The target is the enamine deaminase RidA: MQRRLISSGSPFEKPIGFSRAVRVGNTIAVSGTAPIAPGGGTAYPGDLYRQTLTCIEIIKDAIEKAGGGLEDVIRTRIMLVDITRWQEAASAHGKFFGDIRPASTFVEVSRFIDADWLVEMEADCVVA

The starting nanobody, numbered sequentially along its chain: QVKLEESGGGSVQTGGSLRLTCAASGRITSNYIVGWFRQAPGKEREFVSGIFLSDGSTGYADSVKGRFTISRDNAKNTVDLQMNSLKPEDTAIYYCAAQDIRYLHQPPAESKYWGQGTQVTVSS

This is the structural model for those sequences.
């Protein structure tokens, strides 16, 4: 099976050993994804719903670069700094995945690298 | 808006030494990693050495270990690469790169991580 690395654009990918996403055969893994605005910085500070939408859009773009689509997603992990707000993230998740219905985890974490991130997400795909 | 400028390149005979300097205009904070990369004609750009500005820890490609030393000068806001025992295989354009480590694997927030490069030529 060919191994295909989807680049984040960082010059430090190789020396540190990471990728935006990795595809091996029909399997795609997407790295942890924060709600990054197109011009940089955090998208929608304080707004968990829109931050979650942003994460999913960024994940979708990475999957497409690897030759898949959101319909191929079988696993999502949604990490939150405040689990009591999980319904806001779940609402955004449902907008994209209501018909796809991946195996999903919502979990609380202590903090993220940037204090403005309310959510970070991972996704795994199997392309048919 | 960090801008990077490499200097110190030139021609030298096998066994010689050169010192490259990466100067930053703009703010580079302790959250940055700074690295040197090189690209020989017809080859892909490869990592040479890096330094984490938070604690000064360093790393080197196997091909340069023991011959090259990366260091920083906080007063001058520069990162230097001392290159000793140079070989013809070290001939390349050398590039400095810098990135905020908090965003390493995220989609790029900025499109430019690189300086313009400086040529190093090692003759036989």
């Amino acid at each position: 099976m060919q191994r295909r690395l989807i680049s984040s654009g960082s010059p430090f990918e190789k020396p540190i050993g990471f990728s935006r996403a990795v595809r091996v055969g029909n399997t795609i893994a997407v790295s942890g994804t924060a709600p990054i605005a197109p011009g940089g910085g955090t998208a929608y500070p304080g707004d968990l719903y829109r931050q979650t939408l942003t994460c999913i859009e960024i994940i979708k773009d990475a999957i497409e670069k690897a030759g898949g689509g959101l319909e191929d997603v079988i696993r999502t992990r949604i990490m939150l700094v405040d689990i009591t707000r999980w319904q806001e993230a779940a609402s955004a998740h449902g907008k994209f995945f209501g018909d796809i219905r991946p195996a999903s985890t919502f979990v609380e974490v202590s903090r993220f690298i940037d204090a403005d991130w309310l959510v970070e997400m991972e996704a795994d795909c199997v392309v048919a | 808006q960090v801008k990077l400028e490499e200097s110190g390149g030139g021609s030298v005979q096998t066994g010689g030494s050169l010192r490259l300097t990466c100067a930053a205009s703009g703010r580079i904070t302790s959250n940055y990693i700074v690295g040197w990369f090189r690209q020989a004609p017809g080859k892909e750009r490869e990592f040479v050495s890096g330094i984490f500005l938070s604690d000064g820890s360093t790393g080197y490609a196997d091909s340069v270990k023991g011959r090259f030393t990366i260091s920083r000068d906080n007063a001058k806001n520069t990162v230097d690469l001392q290159m000793n025992s140079l070989k013809p295989e070290d001939t390349a354009i050398y590039y400095c790169a810098a990135q905020d480590i908090r965003y390493l694997h995220q989609p790029p927030a900025e499109s430019k991580y690189w300086g313009q490069g400086t040529q190093v030529t090692v003759s036989s």

All structures and binding effects here were computed, not measured, and the predictions may be mistaken.

The first mutant was K112Y, at a lysine in the binder's CDR3 loop that had no lasting contact with RidA. It was predicted to boost binding and became the best design so far. The tyrosine lay against target G9 and P11 and hydrogen-bonded to the G9 backbone. Glycine and proline offer good surfaces for a flat ring, which may explain the gain, though other CDR3 contacts also shifted.

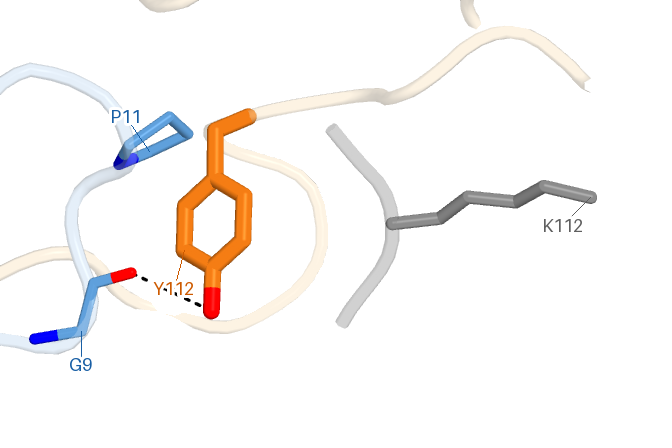
K112Y beside target G9 and P11, with the old side chain in gray (overlaid on the new pose), the new one in orange and target residues in blue. Throughout, dashed lines are the polar contacts of just the one model drawn; the text follows the consensus of the predictions, so the two can differ.

Next came I33T+R102I. The binder's I33, in CDR1, touched target F12, while its R102, in CDR3, lay along target I113, D114 and W117 and formed a salt bridge with D114. The predicted loss was large. Threonine still reached F12, but isoleucine kept only I113 and W117. The missing charge pair was a likely cause, though the edits were not separated.

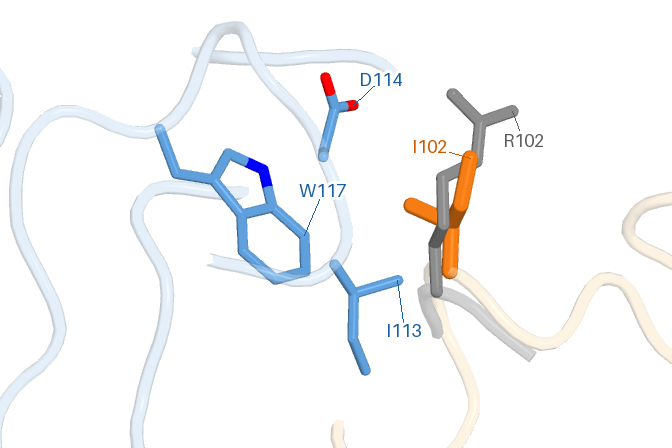
R102I with target I113, D114 and W117.

I33W+P107R replaced the same isoleucine on target F12, along with a CDR3 proline resting on target S8 and G9. By the model, this mutant was far less likely to bind. No reliable bound structure emerged, so there were no contacts to interpret. Either larger side chain might have crowded the interface.

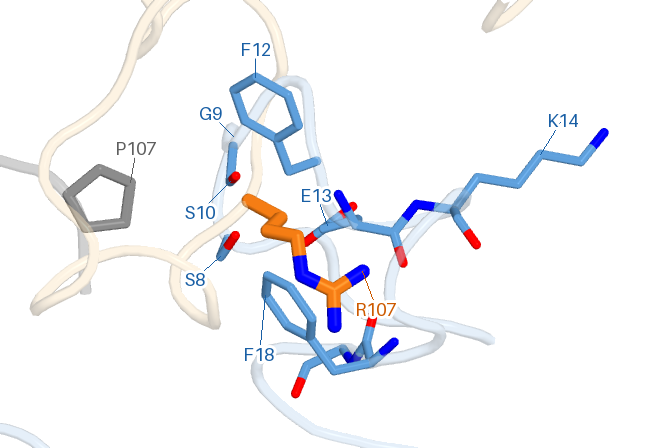
P107R overlaid on the earlier design's pose, near target S8, G9, S10 and F12.

I33S+P107T put small hydroxyl side chains at those two positions. Predicted binding hardly moved. Serine still touched target F12, and threonine hydrogen-bonded to the backbone of target S8 and S10. Meanwhile the binder's Y112 lost its hold on target G9, so gains and losses may have cancelled.

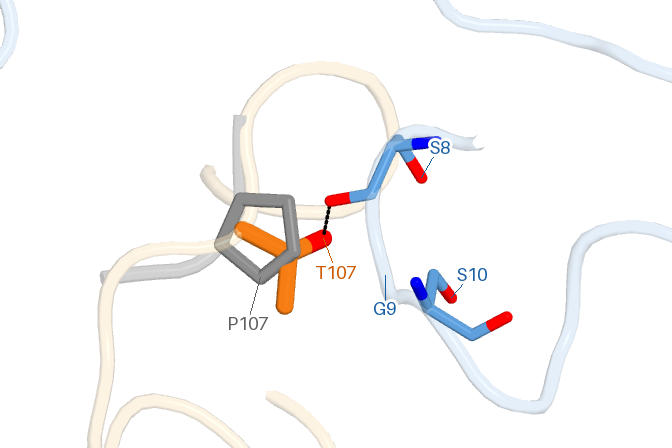
P107T with target S8, G9 and S10.

I33M+P107G changed the same pair, the residues facing target F12 and S8/G9. This too was predicted to bind about as well as the best design so far. Methionine reached both F12 and I16 on the target, while glycine only grazed S8, and the binder's P108 left target G39 and G40. Neither original side chain seemed essential.

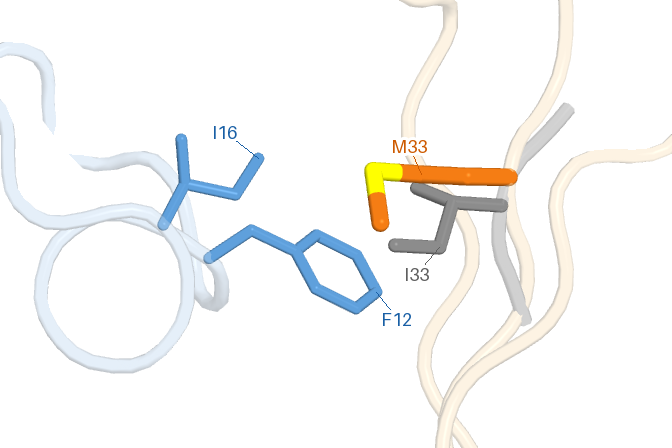
I33M with target F12 and I16.

L104T altered a CDR3 leucine that sat against target F12, I16 and F18, with its backbone hydrogen-bonded to target S8. The edit was predicted to weaken binding. Threonine kept the backbone bond and F18 but lost F12 and I16, probably because it was too short and polar to fill this hydrophobic patch.

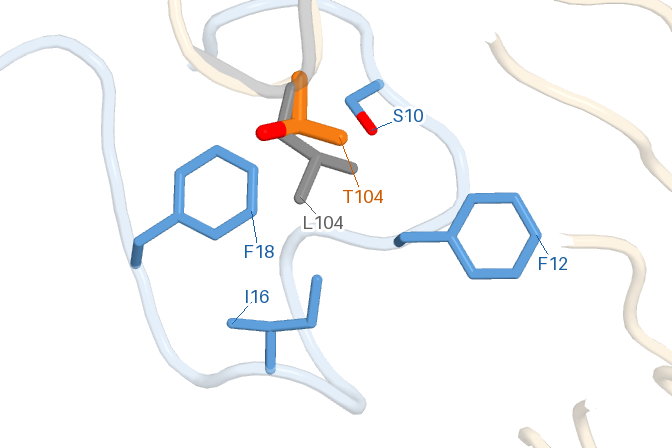
L104T with target F12, I16 and F18.

In Q99L+P107S, the binder gave up a CDR3 glutamine that hydrogen-bonded to target S10 and touched F12, plus the proline on target S8 and G9. The result was a predicted loss. Leucine retained F12 but could not make the hydrogen bond, serine made only faint contact, and the binder's P108 again left target G39 and G40. Since other replacements of P107 had been tolerated, the lost bond was a plausible, unconfirmed cause.

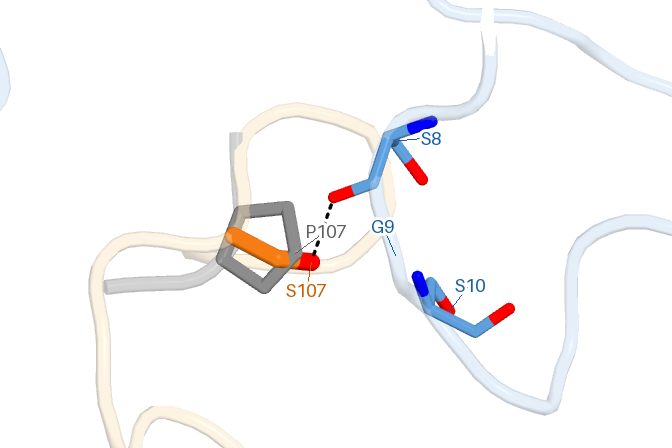
P107S with target S8, G9 and S10.

Q106Y+Y112F changed a CDR3 glutamine that touched target T33 and I36 and hydrogen-bonded to the A34 backbone, and removed the hydroxyl from the ring on target G9 and P11. This mutant was predicted to bind more tightly, and both edits were carried forward. Y106 lay against target I36 and I58, while F112 covered G9, S10 and P11. Both positions gave up hydrogen bonds, suggesting that nonpolar coverage mattered more here, though neither edit could be credited alone.

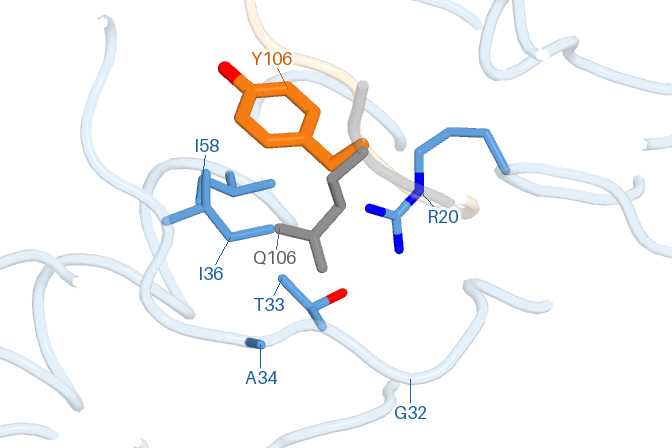
Q106Y with target T33, A34, I36 and I58.

P107T+A109L replaced the proline, now touching only target S8, and a CDR3 alanine that brushed target P38. Predicted binding was essentially unchanged. Threonine again hydrogen-bonded to the target's S8 and S10 backbone, and again the binder's ring at 112 lost G9, perhaps the same trade as before. Leucine found no stable partner.

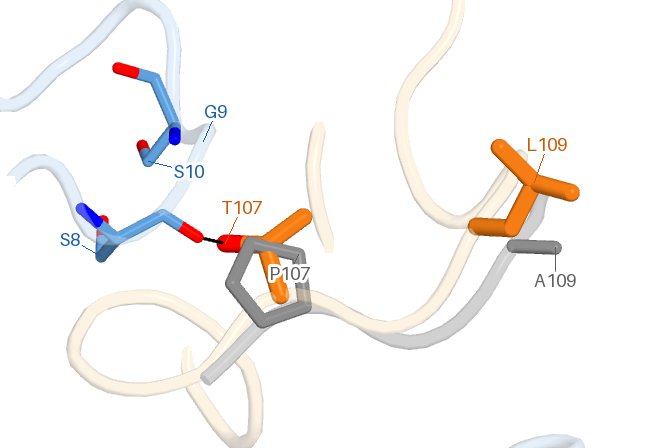
P107T+A109L near target S8, G9 and S10.

R102L changed only the arginine that paired with target D114 and lay along I113 and W117. It was predicted to diminish binding sharply. Leucine still touched all these residues but formed no salt bridge, which pointed to the positive charge as arginine's key contribution.

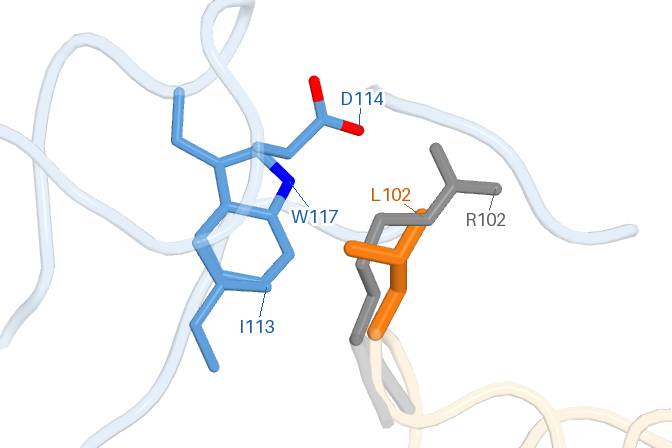
R102L with target I113, D114 and W117.

Q99E put a negative charge on the residue that hydrogen-bonded to target S10 and touched F12. The model found binding neither more nor less likely. Glutamate preserved both interactions, consistent with this position needing a hydrogen-bond partner for the serine, whether charged or neutral.

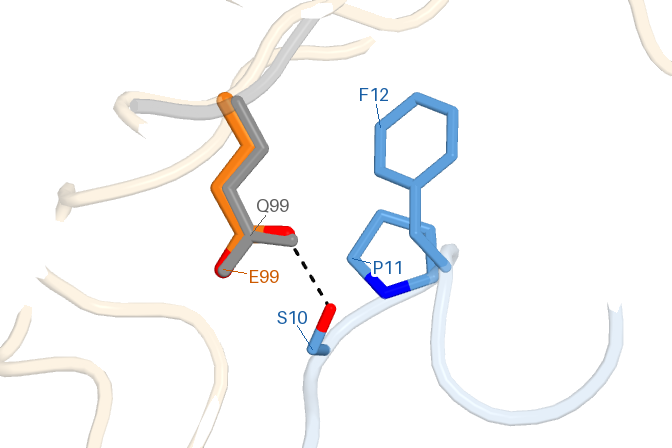
Q99E with target S10, P11 and F12.

V34P edited a CDR1 valine at the very edge of target F12. The mutant was predicted to bind more weakly. Proline made the same marginal contact, so the interface offered little explanation. Its rigid ring and missing backbone NH may have disturbed the nanobody's own structure.

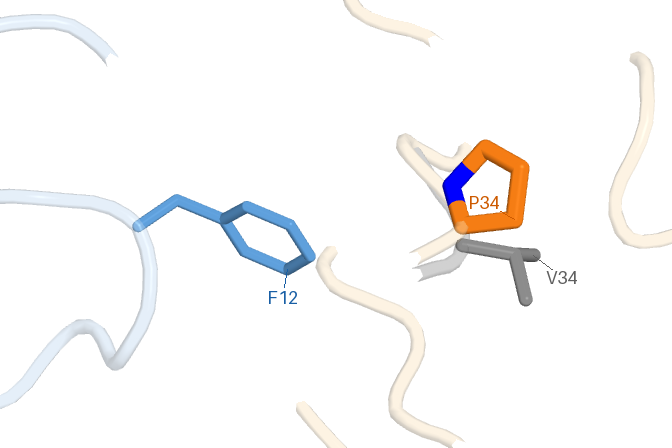
V34P with target F12.

I101T swapped a CDR3 isoleucine resting on target I113 for a smaller, polar residue. There was no clear predicted gain or loss. Threonine nearly lost touch with I113, suggesting that this contact contributed little.

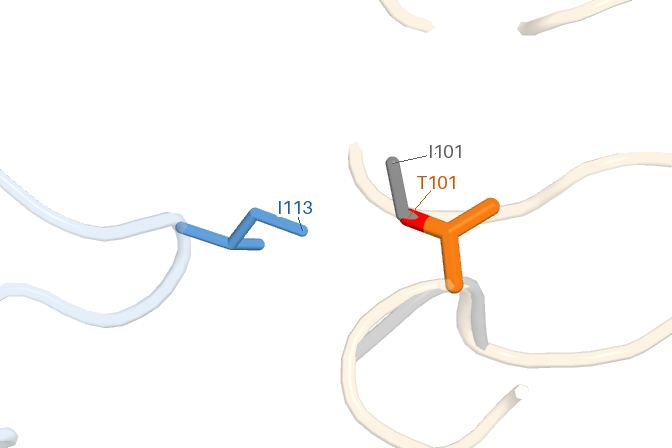
I101T with target I113.

H105T replaced a CDR3 histidine that lay against target F18 and S31 and hydrogen-bonded through its backbone to target R20. Predicted binding held steady. Threonine kept these contacts and added a hydrogen bond to the target's G32 backbone, so the histidine ring appeared dispensable.

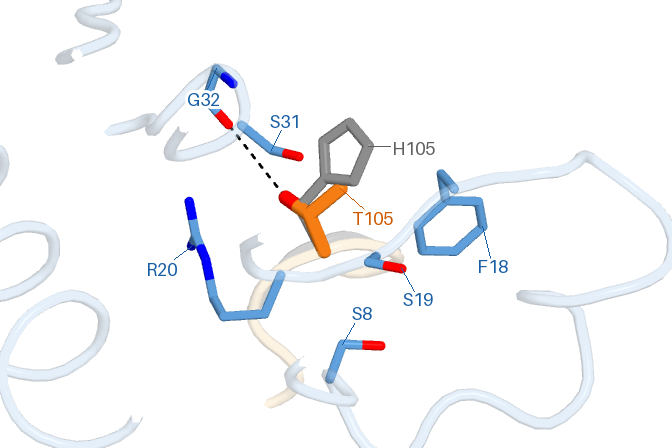
H105T with target F18, R20, S31 and G32.

R102Y put an aromatic ring in place of the arginine paired with target D114. A large loss was predicted. Tyrosine touched target I113, D114 and W117 and even hydrogen-bonded to the I113 backbone. Like isoleucine and leucine, however, it was uncharged, and its contacts apparently could not make up for the salt bridge.

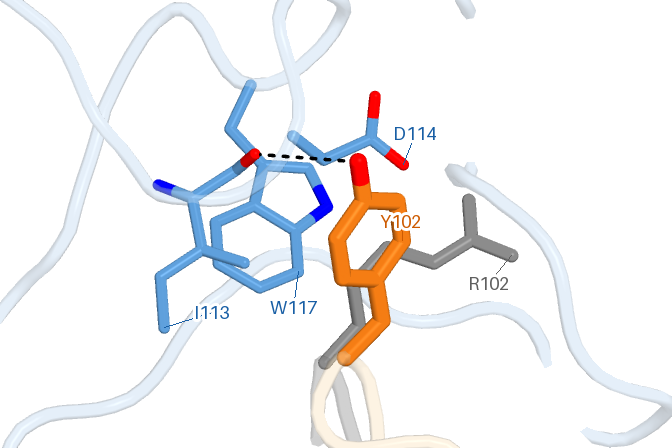
R102Y with target I113, D114 and W117.

L104N+F112W changed the leucine on target F12, I16 and F18 and the phenylalanine on target G9, S10 and P11. Together the edits were predicted to weaken binding greatly. Asparagine lost F12 and I16, just as threonine had, while tryptophan kept G9 and P11 but lost S10. Vacating the hydrophobic patch probably contributed, though the bigger ring might also have hurt.

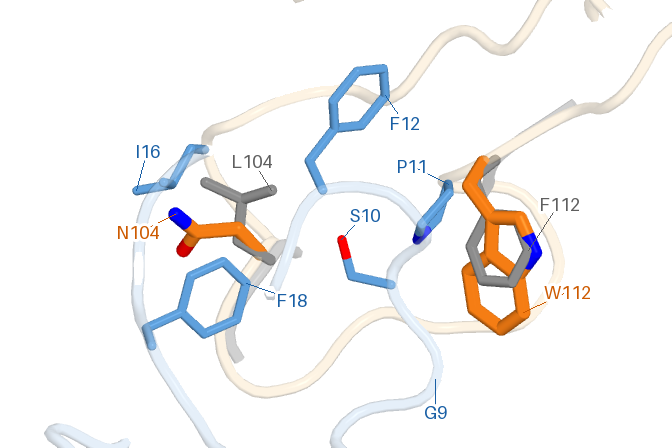
L104N+F112W with target G9, S10, P11, F12, I16 and F18.

Y103T shortened a CDR3 residue that touched target I36 and hydrogen-bonded to the target's G41 backbone. By the model, the mutant was less likely to bind. Threonine stayed on I36 but lost the bond to G41, presumably because its hydroxyl could not reach as far as tyrosine's.

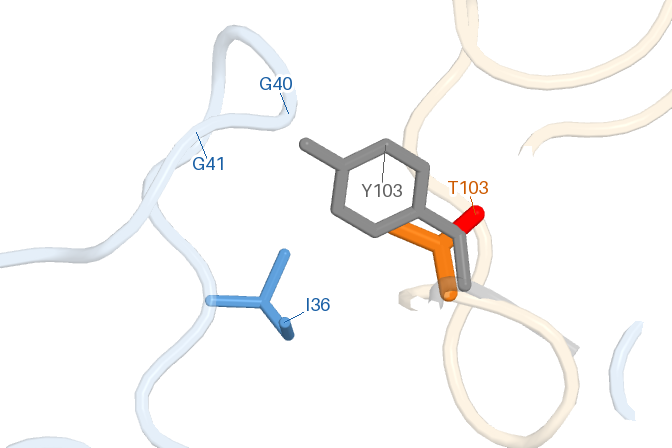
Y103T with target I36, G40 and G41.

H105D+P108F replaced the histidine on target F18 and S31 and a CDR3 proline on target I36 and G40. Predicted binding stayed about level. Aspartate lost S31 but kept F18 and the backbone bond to target R20, while phenylalanine lay over target G39 and G40. That backbone bond needs no particular side chain, which may explain the tolerance at 105.

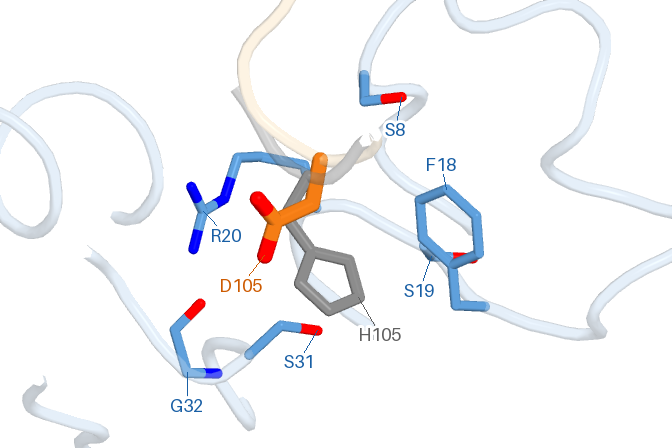
H105D with target F18, R20 and S31.

The best design overall was the Q106Y+Y112F mutant, which differed from the start by Q106Y+K112F. It had a confidently modelled interface and was predicted to bind far more tightly than the starting nanobody.

Its sequence: QVKLEESGGGSVQTGGSLRLTCAASGRITSNYIVGWFRQAPGKEREFVSGIFLSDGSTGYADSVKGRFTISRDNAKNTVDLQMNSLKPEDTAIYYCAAQDIRYLHYPPAESFYWGQGTQVTVSS

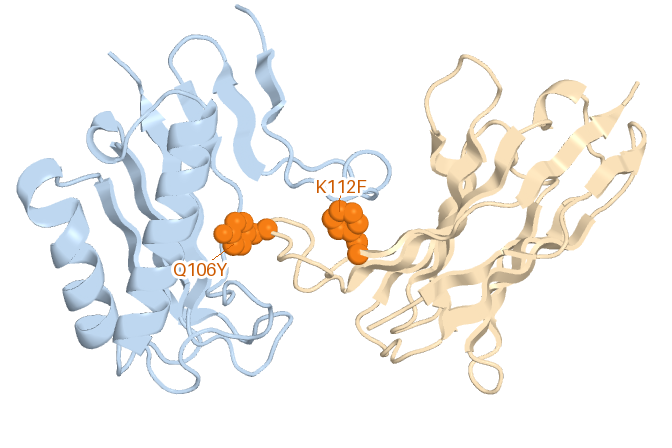
The final complex, with the target in pale blue, the binder in pale orange and the side chains that differ from the start as orange spheres.

The predictions favored a binder that gripped RidA's loops mainly through CDR3. Position 102 needed its positive charge against target D114, and position 104 a hydrophobic side chain long enough to span target F12, I16 and F18. Position 103 did better with a tyrosine reaching the target's G41 backbone, and position 99 with glutamine or glutamate bonding to target S10. The model also preferred an aromatic ring at 112 over target G9 and P11, best as phenylalanine paired with a tyrosine at 106 against target I36 and I58. The binder's framework residues F37, F47 and W114 together covered target P11, F12 and P15, but were never varied.

Binder positions 101 and 105 tolerated substitution, as did 33, 107, 108 and 109 in some paired edits. The predictions argued against uncharged residues at 102, small polar ones at 103 or 104, proline at 34, and bulky residues at 33 and 107 together. Extra hydrogen bonds alone did not assure a predicted gain, and the designs that ranked highest kept the salt bridge while covering the target's nonpolar surface.